Designing a small binder for a Bacteroidota peptidase

A tyrosine sits among the glutamates of a helix near the end of this Bacteroidota peptidase, offering a binder both an aromatic surface and a hydroxyl group. The starting design, a 68-residue minibinder, lays its second and third helices against this acidic site.

Target sequence: MLQATIKSLPNEDISILIKVPNSGTMYLCDCGEASLLTVKEAQSISALFISHTHIDHFSNFDGIFRHQIGSGEKVVICGPENIQQQVQSRLQSYTWNLVDENAIEYEIREIISPKEIKVYTIKPPLWNLTWVKNQDFLYEDQFLDVECTVLDHKTNSIAYLFKEKDSITFKENASLFKRGKWIGALKAAFEENDADQNIEIEGINHRAGDLFHLLLRTEGYKLGVIMDHAAQEENYIKIRTVFKEADLVYIETFYKDTDREFAKINYHSFASASGKIMQESKVKEAVPIHFSRRYTESDIAEIETAFYEAFRSDEV

Starting binder sequence: MPRRFRELLASVDPDSQPLLRKAIRVVKWAQQRNAPSARRLLAYFRQRLAKRGVEVSDEQARWLLSKS

In silico complex, binder last:
Amino acid sequence: MLQATIKSLPNEDISILIKVPNSGTMYLCDCGEASLLTVKEAQSISALFISHTHIDHFSNFDGIFRHQIGSGEKVVICGPENIQQQVQSRLQSYTWNLVDENAIEYEIREIISPKEIKVYTIKPPLWNLTWVKNQDFLYEDQFLDVECTVLDHKTNSIAYLFKEKDSITFKENASLFKRGKWIGALKAAFEENDADQNIEIEGINHRAGDLFHLLLRTEGYKLGVIMDHAAQEENYIKIRTVFKEADLVYIETFYKDTDREFAKINYHSFASASGKIMQESKVKEAVPIHFSRRYTESDIAEIETAFYEAFRSDEV
Amino acid sequence: MPRRFRELLASVDPDSQPLLRKAIRVVKWAQQRNAPSARRLLAYFRQRLAKRGVEVSDEQARWLLSKS
């Protein structure tokens, strides 16, 4: 299943690394100051998912691309409206006289809405933006799909849902045959519910439906990342819809309950509000993230306590 | 709950039992997915419990930070 790690210390900005198990593939959610993010990890990031471009979510973008330039790879960058211009500005602010167009390619996906994505490409040394296409989905690869919603933080703040693909495996001790091409055919028939398909195994014909009892479908892991957002009903409608029954959600919990008026003024969330919306969304596990730098370790413990008590209120 | 925690709860005055129960729940909830948070919460609650004369042993602390 997908593995997420917070790469920022409590007194740093915010960055969350997502790893695909048994693969070198990684994804990064926001590019804030993150002393726990290694060079090797930065080089392995296939896609970046930027919630918004406040400094504490975007300041370490330089620390990412400086380790990727020269790889010859293609890296995807997803973000809110105007992300393509902000990425271009950062890249163009450096001298690139020793780098050619083969050093790297960035594909930038500008999120106008969850179903309206504008795609651009950008390459060294000039970093000119080239519009490629519009599409009605954000991101997919062989491991997962990513969906999003647009939340209000007095600017657009993108929340992301990482959906691992379903797996089809054989039940424990159910394999009665030698491995062969029939495995792929049977799994495809199972996925399509094509019970009448002929499956030839070791010279013998089988009806696919007669073999389905050997297979197990495991639902793909659902991992959510919700950065800065106002604690308001307009956002909560979207959160309850998109993150419903997610396996794990990381959610911004910037303020203590006693500081909820600062949360309202600054379009942020607070401890019990973030806990409550995770409970209402029926999220299985939730983690509070991104605390105000004004807080001590004791204040953060108070935030975390109030968060978990609201999230797990049906267990108390 | 391990026997050692049941014994601690039984020995704690009634006014301090709610704080100890909260500490156990919240640290265990955090430990599921956020080990740094669980360590922070344990330190926070140990200090508050100590002010009430309730000592959480190092062995009990290790159990709170385990996933079992």

All structures and changes in binding described here are computed, and none is confirmed by measurement. Every mutation is in the binder, and each trial is compared with the baseline, the best design up to that point.

Trial 1 changes arginine 4 to serine, serine 37 to alanine and tyrosine 44 to leucine. Arg4 has no steady target contact, Ser37 hydrogen bonds to target Glu304, and Tyr44 lies against target Ser298, Ala301 and Glu302. This form is predicted to grip more tightly and becomes the baseline. Ala37 rests on Glu304 and Leu44 on Ala301, while Ser4 stays uninvolved. Binder Arg40 loses its salt bridge to target Glu297, but Arg48 gains one to Glu302, Asn34 hydrogen bonds to the target's tyrosine, Tyr308, and Leu41 reaches Thr305. Smaller side chains may let the third helix settle closer, though no single mutation can be credited.

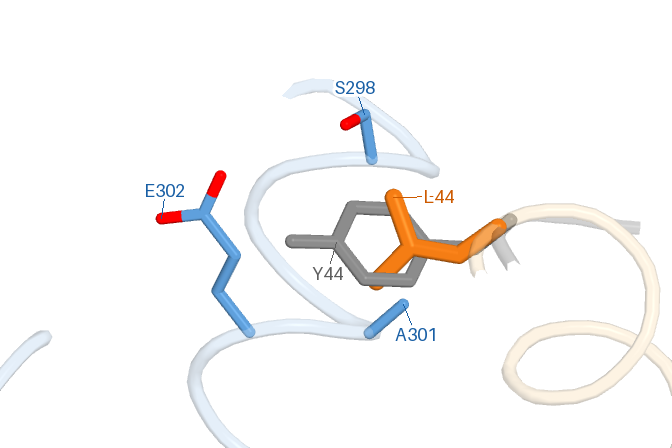
Tyrosine 44 to leucine beside target Ser298, Ala301 and Glu302, with the old side chain gray, the new one orange and target residues blue. Dashes in these pictures mark polar contacts in a single prediction; only those that persist from model to model count as bonds in the text.

Trial 2 changes arginine 25 to leucine and alanine 37 to aspartate. Arg25 forms a salt bridge with target Glu309, and Ala37 touches Glu304. Predicted affinity decreases sharply, and no reliable binding arrangement emerges. Removing a positive charge and placing a negative one beside a glutamate could both contribute.

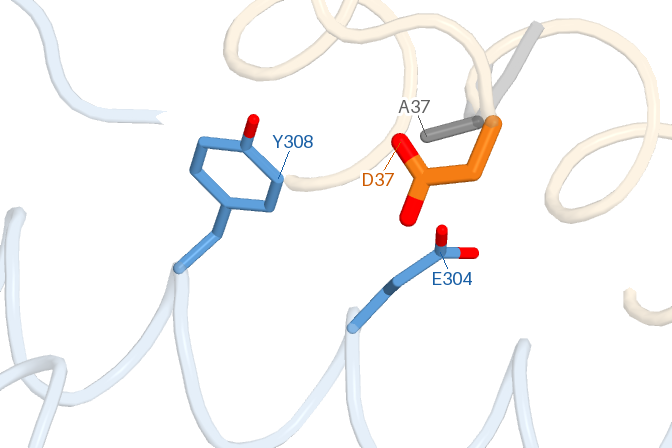
Alanine 37 to aspartate, overlaid on the baseline pose near target Glu304 and Tyr308.

Trial 3 changes glutamine 32 to arginine and leucine 44 to methionine. Gln32 only grazes target Glu285, and Leu44 sits on Ala301. With these mutations the modelled complex is tighter, and both are carried forward. Arg32 lies against Glu285 and forms a salt bridge with Glu315, despite the nearby positive charge of target Arg312. Met44 keeps the Ala301 contact. The new charge pair is a plausible cause, but it is not tested alone.

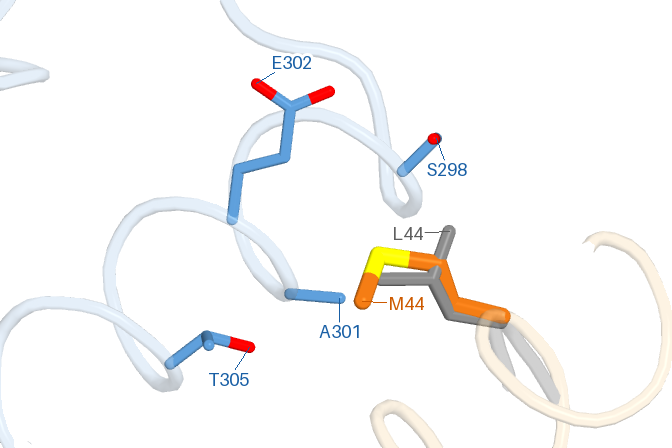
Leucine 44 to methionine beside target Ser298, Ala301, Glu302 and Thr305.

Trial 4 changes valine 26 to leucine, arginine 32 to aspartate and arginine 40 to alanine. Val26 touches target Thr305, while Arg32 and Arg40 pair with Glu315 and Glu304. The predicted affinity trails the baseline's by far, and the binder's placement is uncertain. Giving up both salt bridges probably hurts on so acidic a surface.

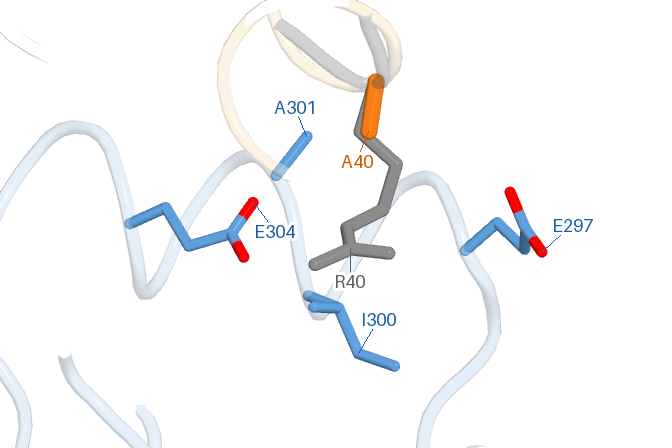
Arginine 40 to alanine, overlaid on the baseline pose near target Glu297, Ile300 and Glu304.

Trial 5 changes lysine 22 to arginine, asparagine 34 to aspartate and arginine 48 to methionine. Lys22 touches target Glu309, Asn34 meets Val287 and Tyr308, and Arg48 pairs with Glu302. The result is a much weaker predicted hit. Arg22 gains a salt bridge to Glu309, but Asp34 makes no steady contact and Met48 rests on Ala301 instead. The binder shifts, pulling Val26 off target Thr305 and Ala30 off Tyr308. The new salt bridge apparently cannot offset these losses.

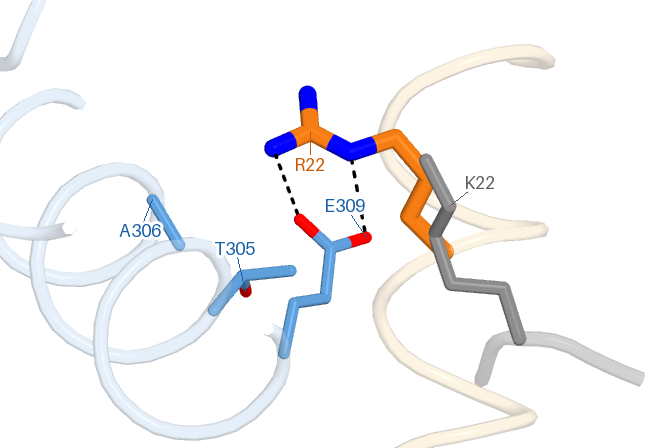
Lysine 22 to arginine beside target Thr305, Ala306 and Glu309.

Trial 6 changes lysine 22 to tyrosine, arginine 33 to alanine and asparagine 34 to arginine. Lys22 touches target Glu309. In the binder's loop, Arg33 lies against target Leu248 and Glu285 and hydrogen bonds to Tyr221, while Asn34 bonds to Tyr308. The mutations are predicted to leave a far poorer binder, with no dependable pose. Losing the loop's hydrogen bonds may be responsible.

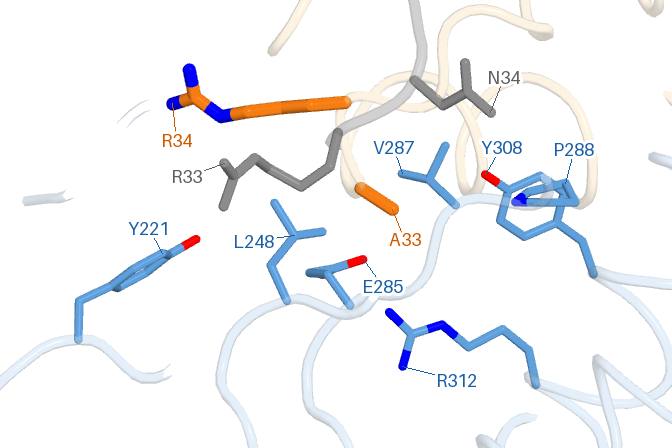
Arginine 33 to alanine and asparagine 34 to arginine, overlaid on the baseline pose near target Tyr221, Glu285, Val287 and Tyr308.

Trial 7 changes lysine 22 to arginine and arginine 25 to phenylalanine. Both original residues meet target Glu309, Arg25 through a salt bridge. This form is predicted to grip far less tightly and cannot be placed with confidence. A ring cannot replace a charge pair, although Arg22 may share the blame.

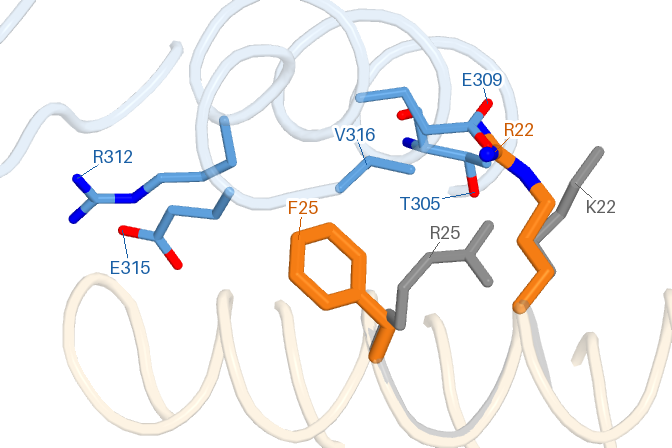
Arginine 25 to phenylalanine and lysine 22 to arginine, overlaid on the baseline pose near target Glu309 and Arg312.

Trial 8 changes asparagine 34 to tyrosine and leucine 41 to phenylalanine. Asn34 bonds to target Tyr308, and Leu41 nestles against Ala301, Glu304 and Thr305. Computed affinity falls steeply, with no clear docking position. Either ring may be too bulky for its site.

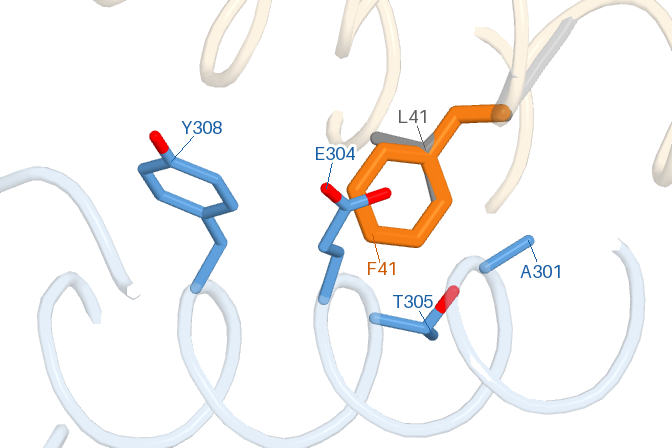
Leucine 41 to phenylalanine, overlaid on the baseline pose near target Ala301, Glu304 and Thr305.

Trial 9 changes only phenylalanine 45 to histidine. Phe45 just brushes target Thr305. With histidine introduced, the predicted complex is much weaker and its geometry unreliable. So light a contact does not explain this. Phe45 may instead support the binder's own fold.

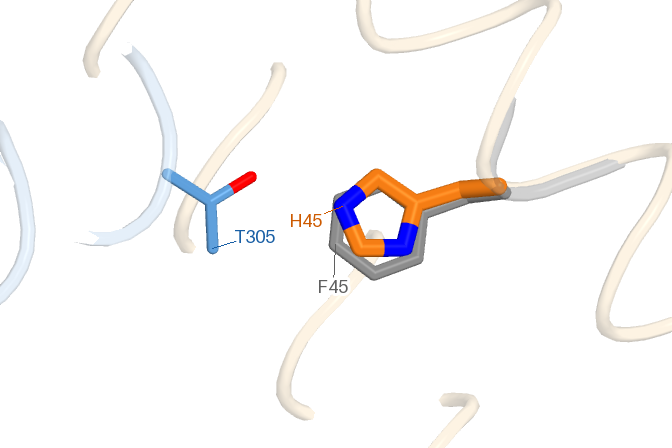
Phenylalanine 45 to histidine, overlaid on the baseline pose near target Thr305.

Trial 10 changes leucine 41 to glutamine and phenylalanine 45 to tryptophan. Leu41 contacts target Ala301, Glu304 and Thr305, the last also brushed by Phe45. The expected affinity falls far short of the baseline's. Gln41 hydrogen bonds to Thr305 and the backbone of Ala301, while Trp45 still only grazes Thr305. The binder moves, and its Trp29 leaves target Glu309 and Arg312 for Phe307. The new hydrogen bonds seem to come at the expense of the original fit.

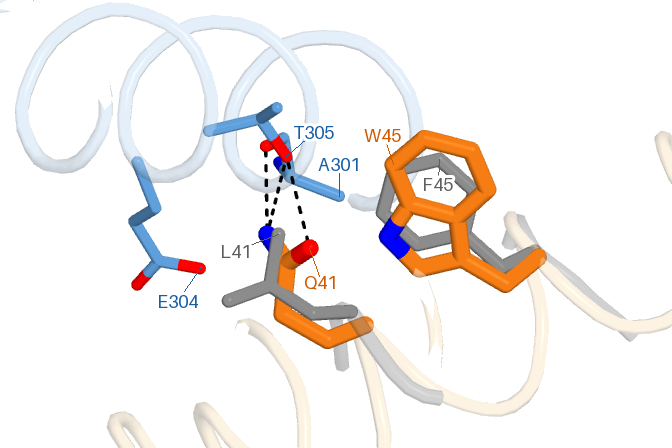
Leucine 41 to glutamine and phenylalanine 45 to tryptophan beside target Ala301, Glu304 and Thr305.

Trial 11 changes only arginine 33 to tyrosine. Arg33 bonds to target Tyr221 and touches Leu248 and Glu285. The variant is a far weaker hit in the prediction. Tyr33 keeps only the Glu285 contact, suggesting that arginine's reach and positive, hydrogen-bonding tip matter here.

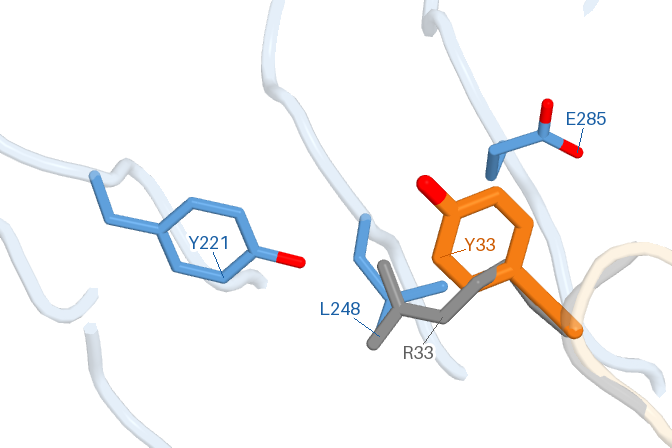
Arginine 33 to tyrosine beside target Tyr221, Leu248 and Glu285.

Trial 12 changes only alanine 37 to lysine. Ala37 rests against target Glu304. Lysine is predicted to make a much poorer binder, with no trustworthy pose. Its charge should suit a glutamate, so lack of room is the likelier problem, which could also apply to aspartate in trial 2.

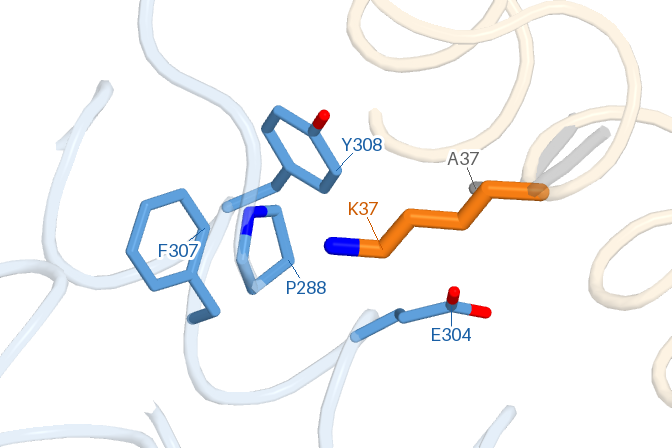
Alanine 37 to lysine, overlaid on the baseline pose near target Pro288, Glu304, Phe307 and Tyr308.

Trial 13 changes valine 26 to lysine, arginine 32 to glutamine and arginine 40 to glutamate. Val26 sits on target Thr305, and the arginines pair with Glu315 and Glu304. The modelled grip is far looser, and the placement doubtful. Gln32 served in earlier baselines, so suspicion falls more on crowding by Lys26 or repulsion between binder Glu40 and target Glu304.

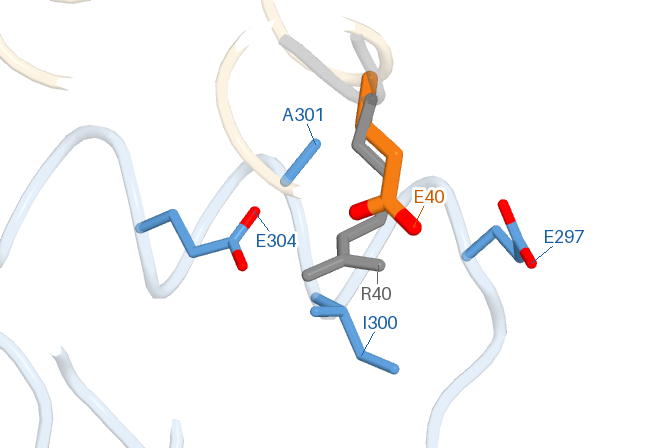
Arginine 40 to glutamate, overlaid on the baseline pose near target Glu297, Ile300 and Glu304.

Trial 14 changes alanine 30 to glycine, asparagine 34 to tyrosine and alanine 37 to phenylalanine. Ala30 and Asn34 contact target Tyr308, and Ala37 contacts Glu304. Predicted affinity drops greatly, and no convincing complex forms. Glycine can loosen a helix, and the rings may crowd the space around Tyr308.

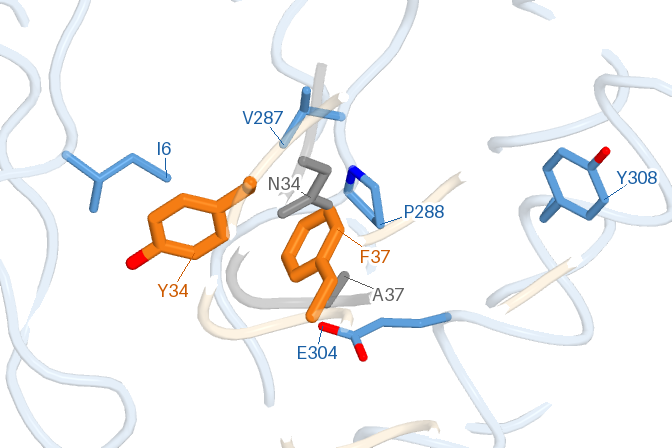
Alanine 37 to phenylalanine and asparagine 34 to tyrosine near target Val287, Pro288, Glu304 and Tyr308.

Trial 15 changes lysine 22 to alanine, arginine 33 to serine and leucine 41 to glutamate. Lys22 touches target Glu309, Arg33 bonds to Tyr221, and Leu41 lies on Ala301, Glu304 and Thr305. The computed complex is much weaker, with the binder's position unresolved. Every mutation makes the binder less positive, which probably suits this site poorly.

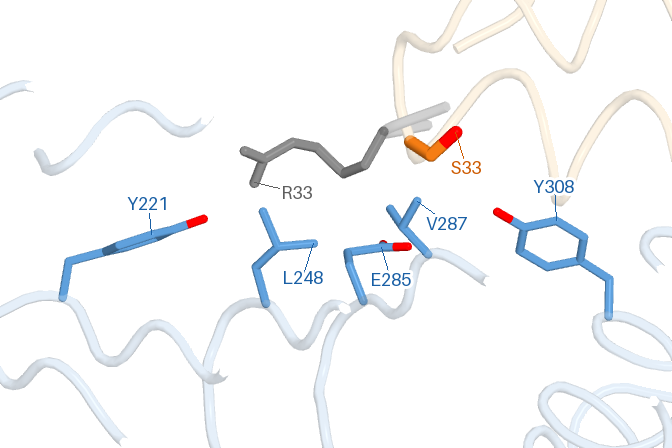
Arginine 33 to serine, overlaid on the baseline pose near target Tyr221, Leu248 and Glu285.

Trial 16 changes only leucine 41 to isoleucine. Leu41 lies against target Ala301, Glu304 and Thr305. The predicted affinity exceeds the baseline's, and the mutation is kept. Ile41 holds Ala301 and Glu304 but releases Thr305, which binder Phe45 now contacts properly. Binder Val26 also reaches target Glu309, and Met44 reaches Glu302. Moving the branch point while keeping size and hydrophobicity appears to let the neighbors seat better.

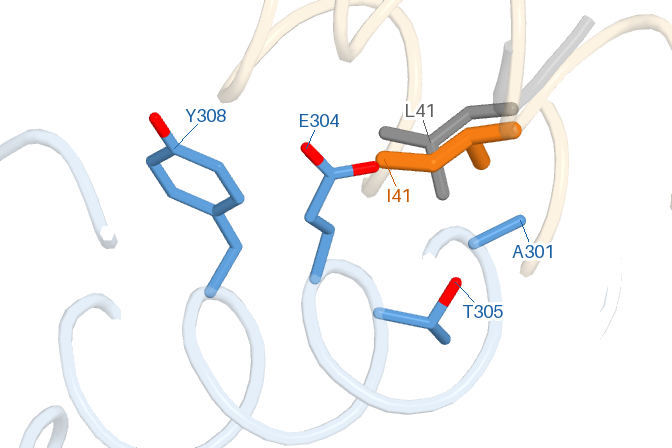
Leucine 41 to isoleucine beside target Ala301, Glu304, Thr305 and Tyr308.

Trial 17 changes lysine 22 to arginine, arginine 32 to phenylalanine and alanine 37 to leucine. Lys22 now forms a salt bridge with target Glu309, Arg32 forms one with Glu315, and Ala37 touches Glu304. The variant is a much weaker predicted hit and lacks a credible pose. Losing the Arg32 charge and enlarging position 37 are both plausible causes.

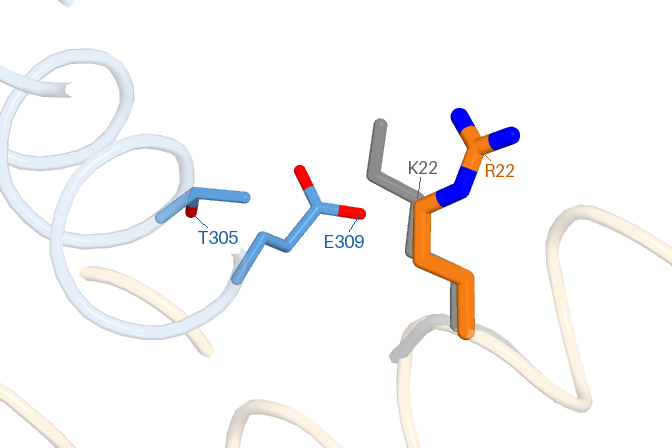
Lysine 22 to arginine, overlaid on the baseline pose near target Thr305 and Glu309.

The best design is that of trial 16, carrying Ser4, Arg32, Ala37, Ile41 and Met44. It is predicted to bind far better than the start, with a confidently modelled interface.

Final binder sequence: MPRSFRELLASVDPDSQPLLRKAIRVVKWAQRRNAPAARRILAMFRQRLAKRGVEVSDEQARWLLSKS

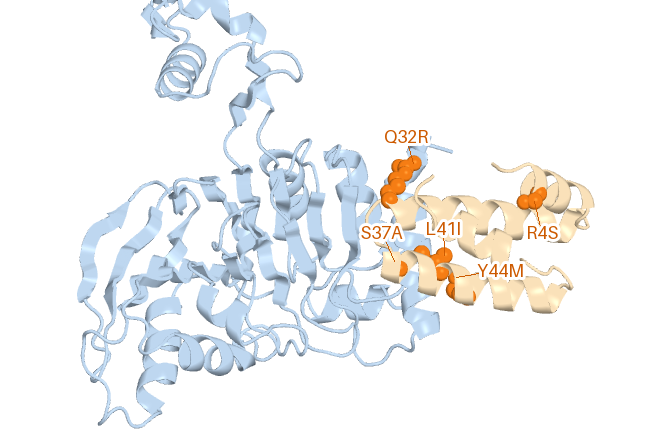
The final complex, with the target pale blue, the binder pale orange and side chains that differ from the start as orange spheres.

The predictions favor a binder that meets this target's glutamates with positive side chains: Lys22 for Glu309, Arg32 for Glu315, Arg40 for Glu304 and Arg48 for Glu302. Variants replacing binder Arg25 also fare badly, although never with that mutation alone, and it has no steady contact in the final model. In the loop, the predictions favor Arg33 reaching target Tyr221 and Asn34 bonding to Tyr308.

Among these polar contacts, they favor close nonpolar packing: binder Trp29 and Ala30 on target Tyr308, Val26 and Phe45 on Thr305, Ile41 and Met44 on Ala301, and a small alanine at position 37. Mutations tested alone argue most directly against lysine at 37, tyrosine at 33 and histidine at 45. Combined mutations suggest, less firmly, avoiding acidic residues on the binding face, bulky side chains at 26, 34 and 37, and polar or aromatic ones at 41.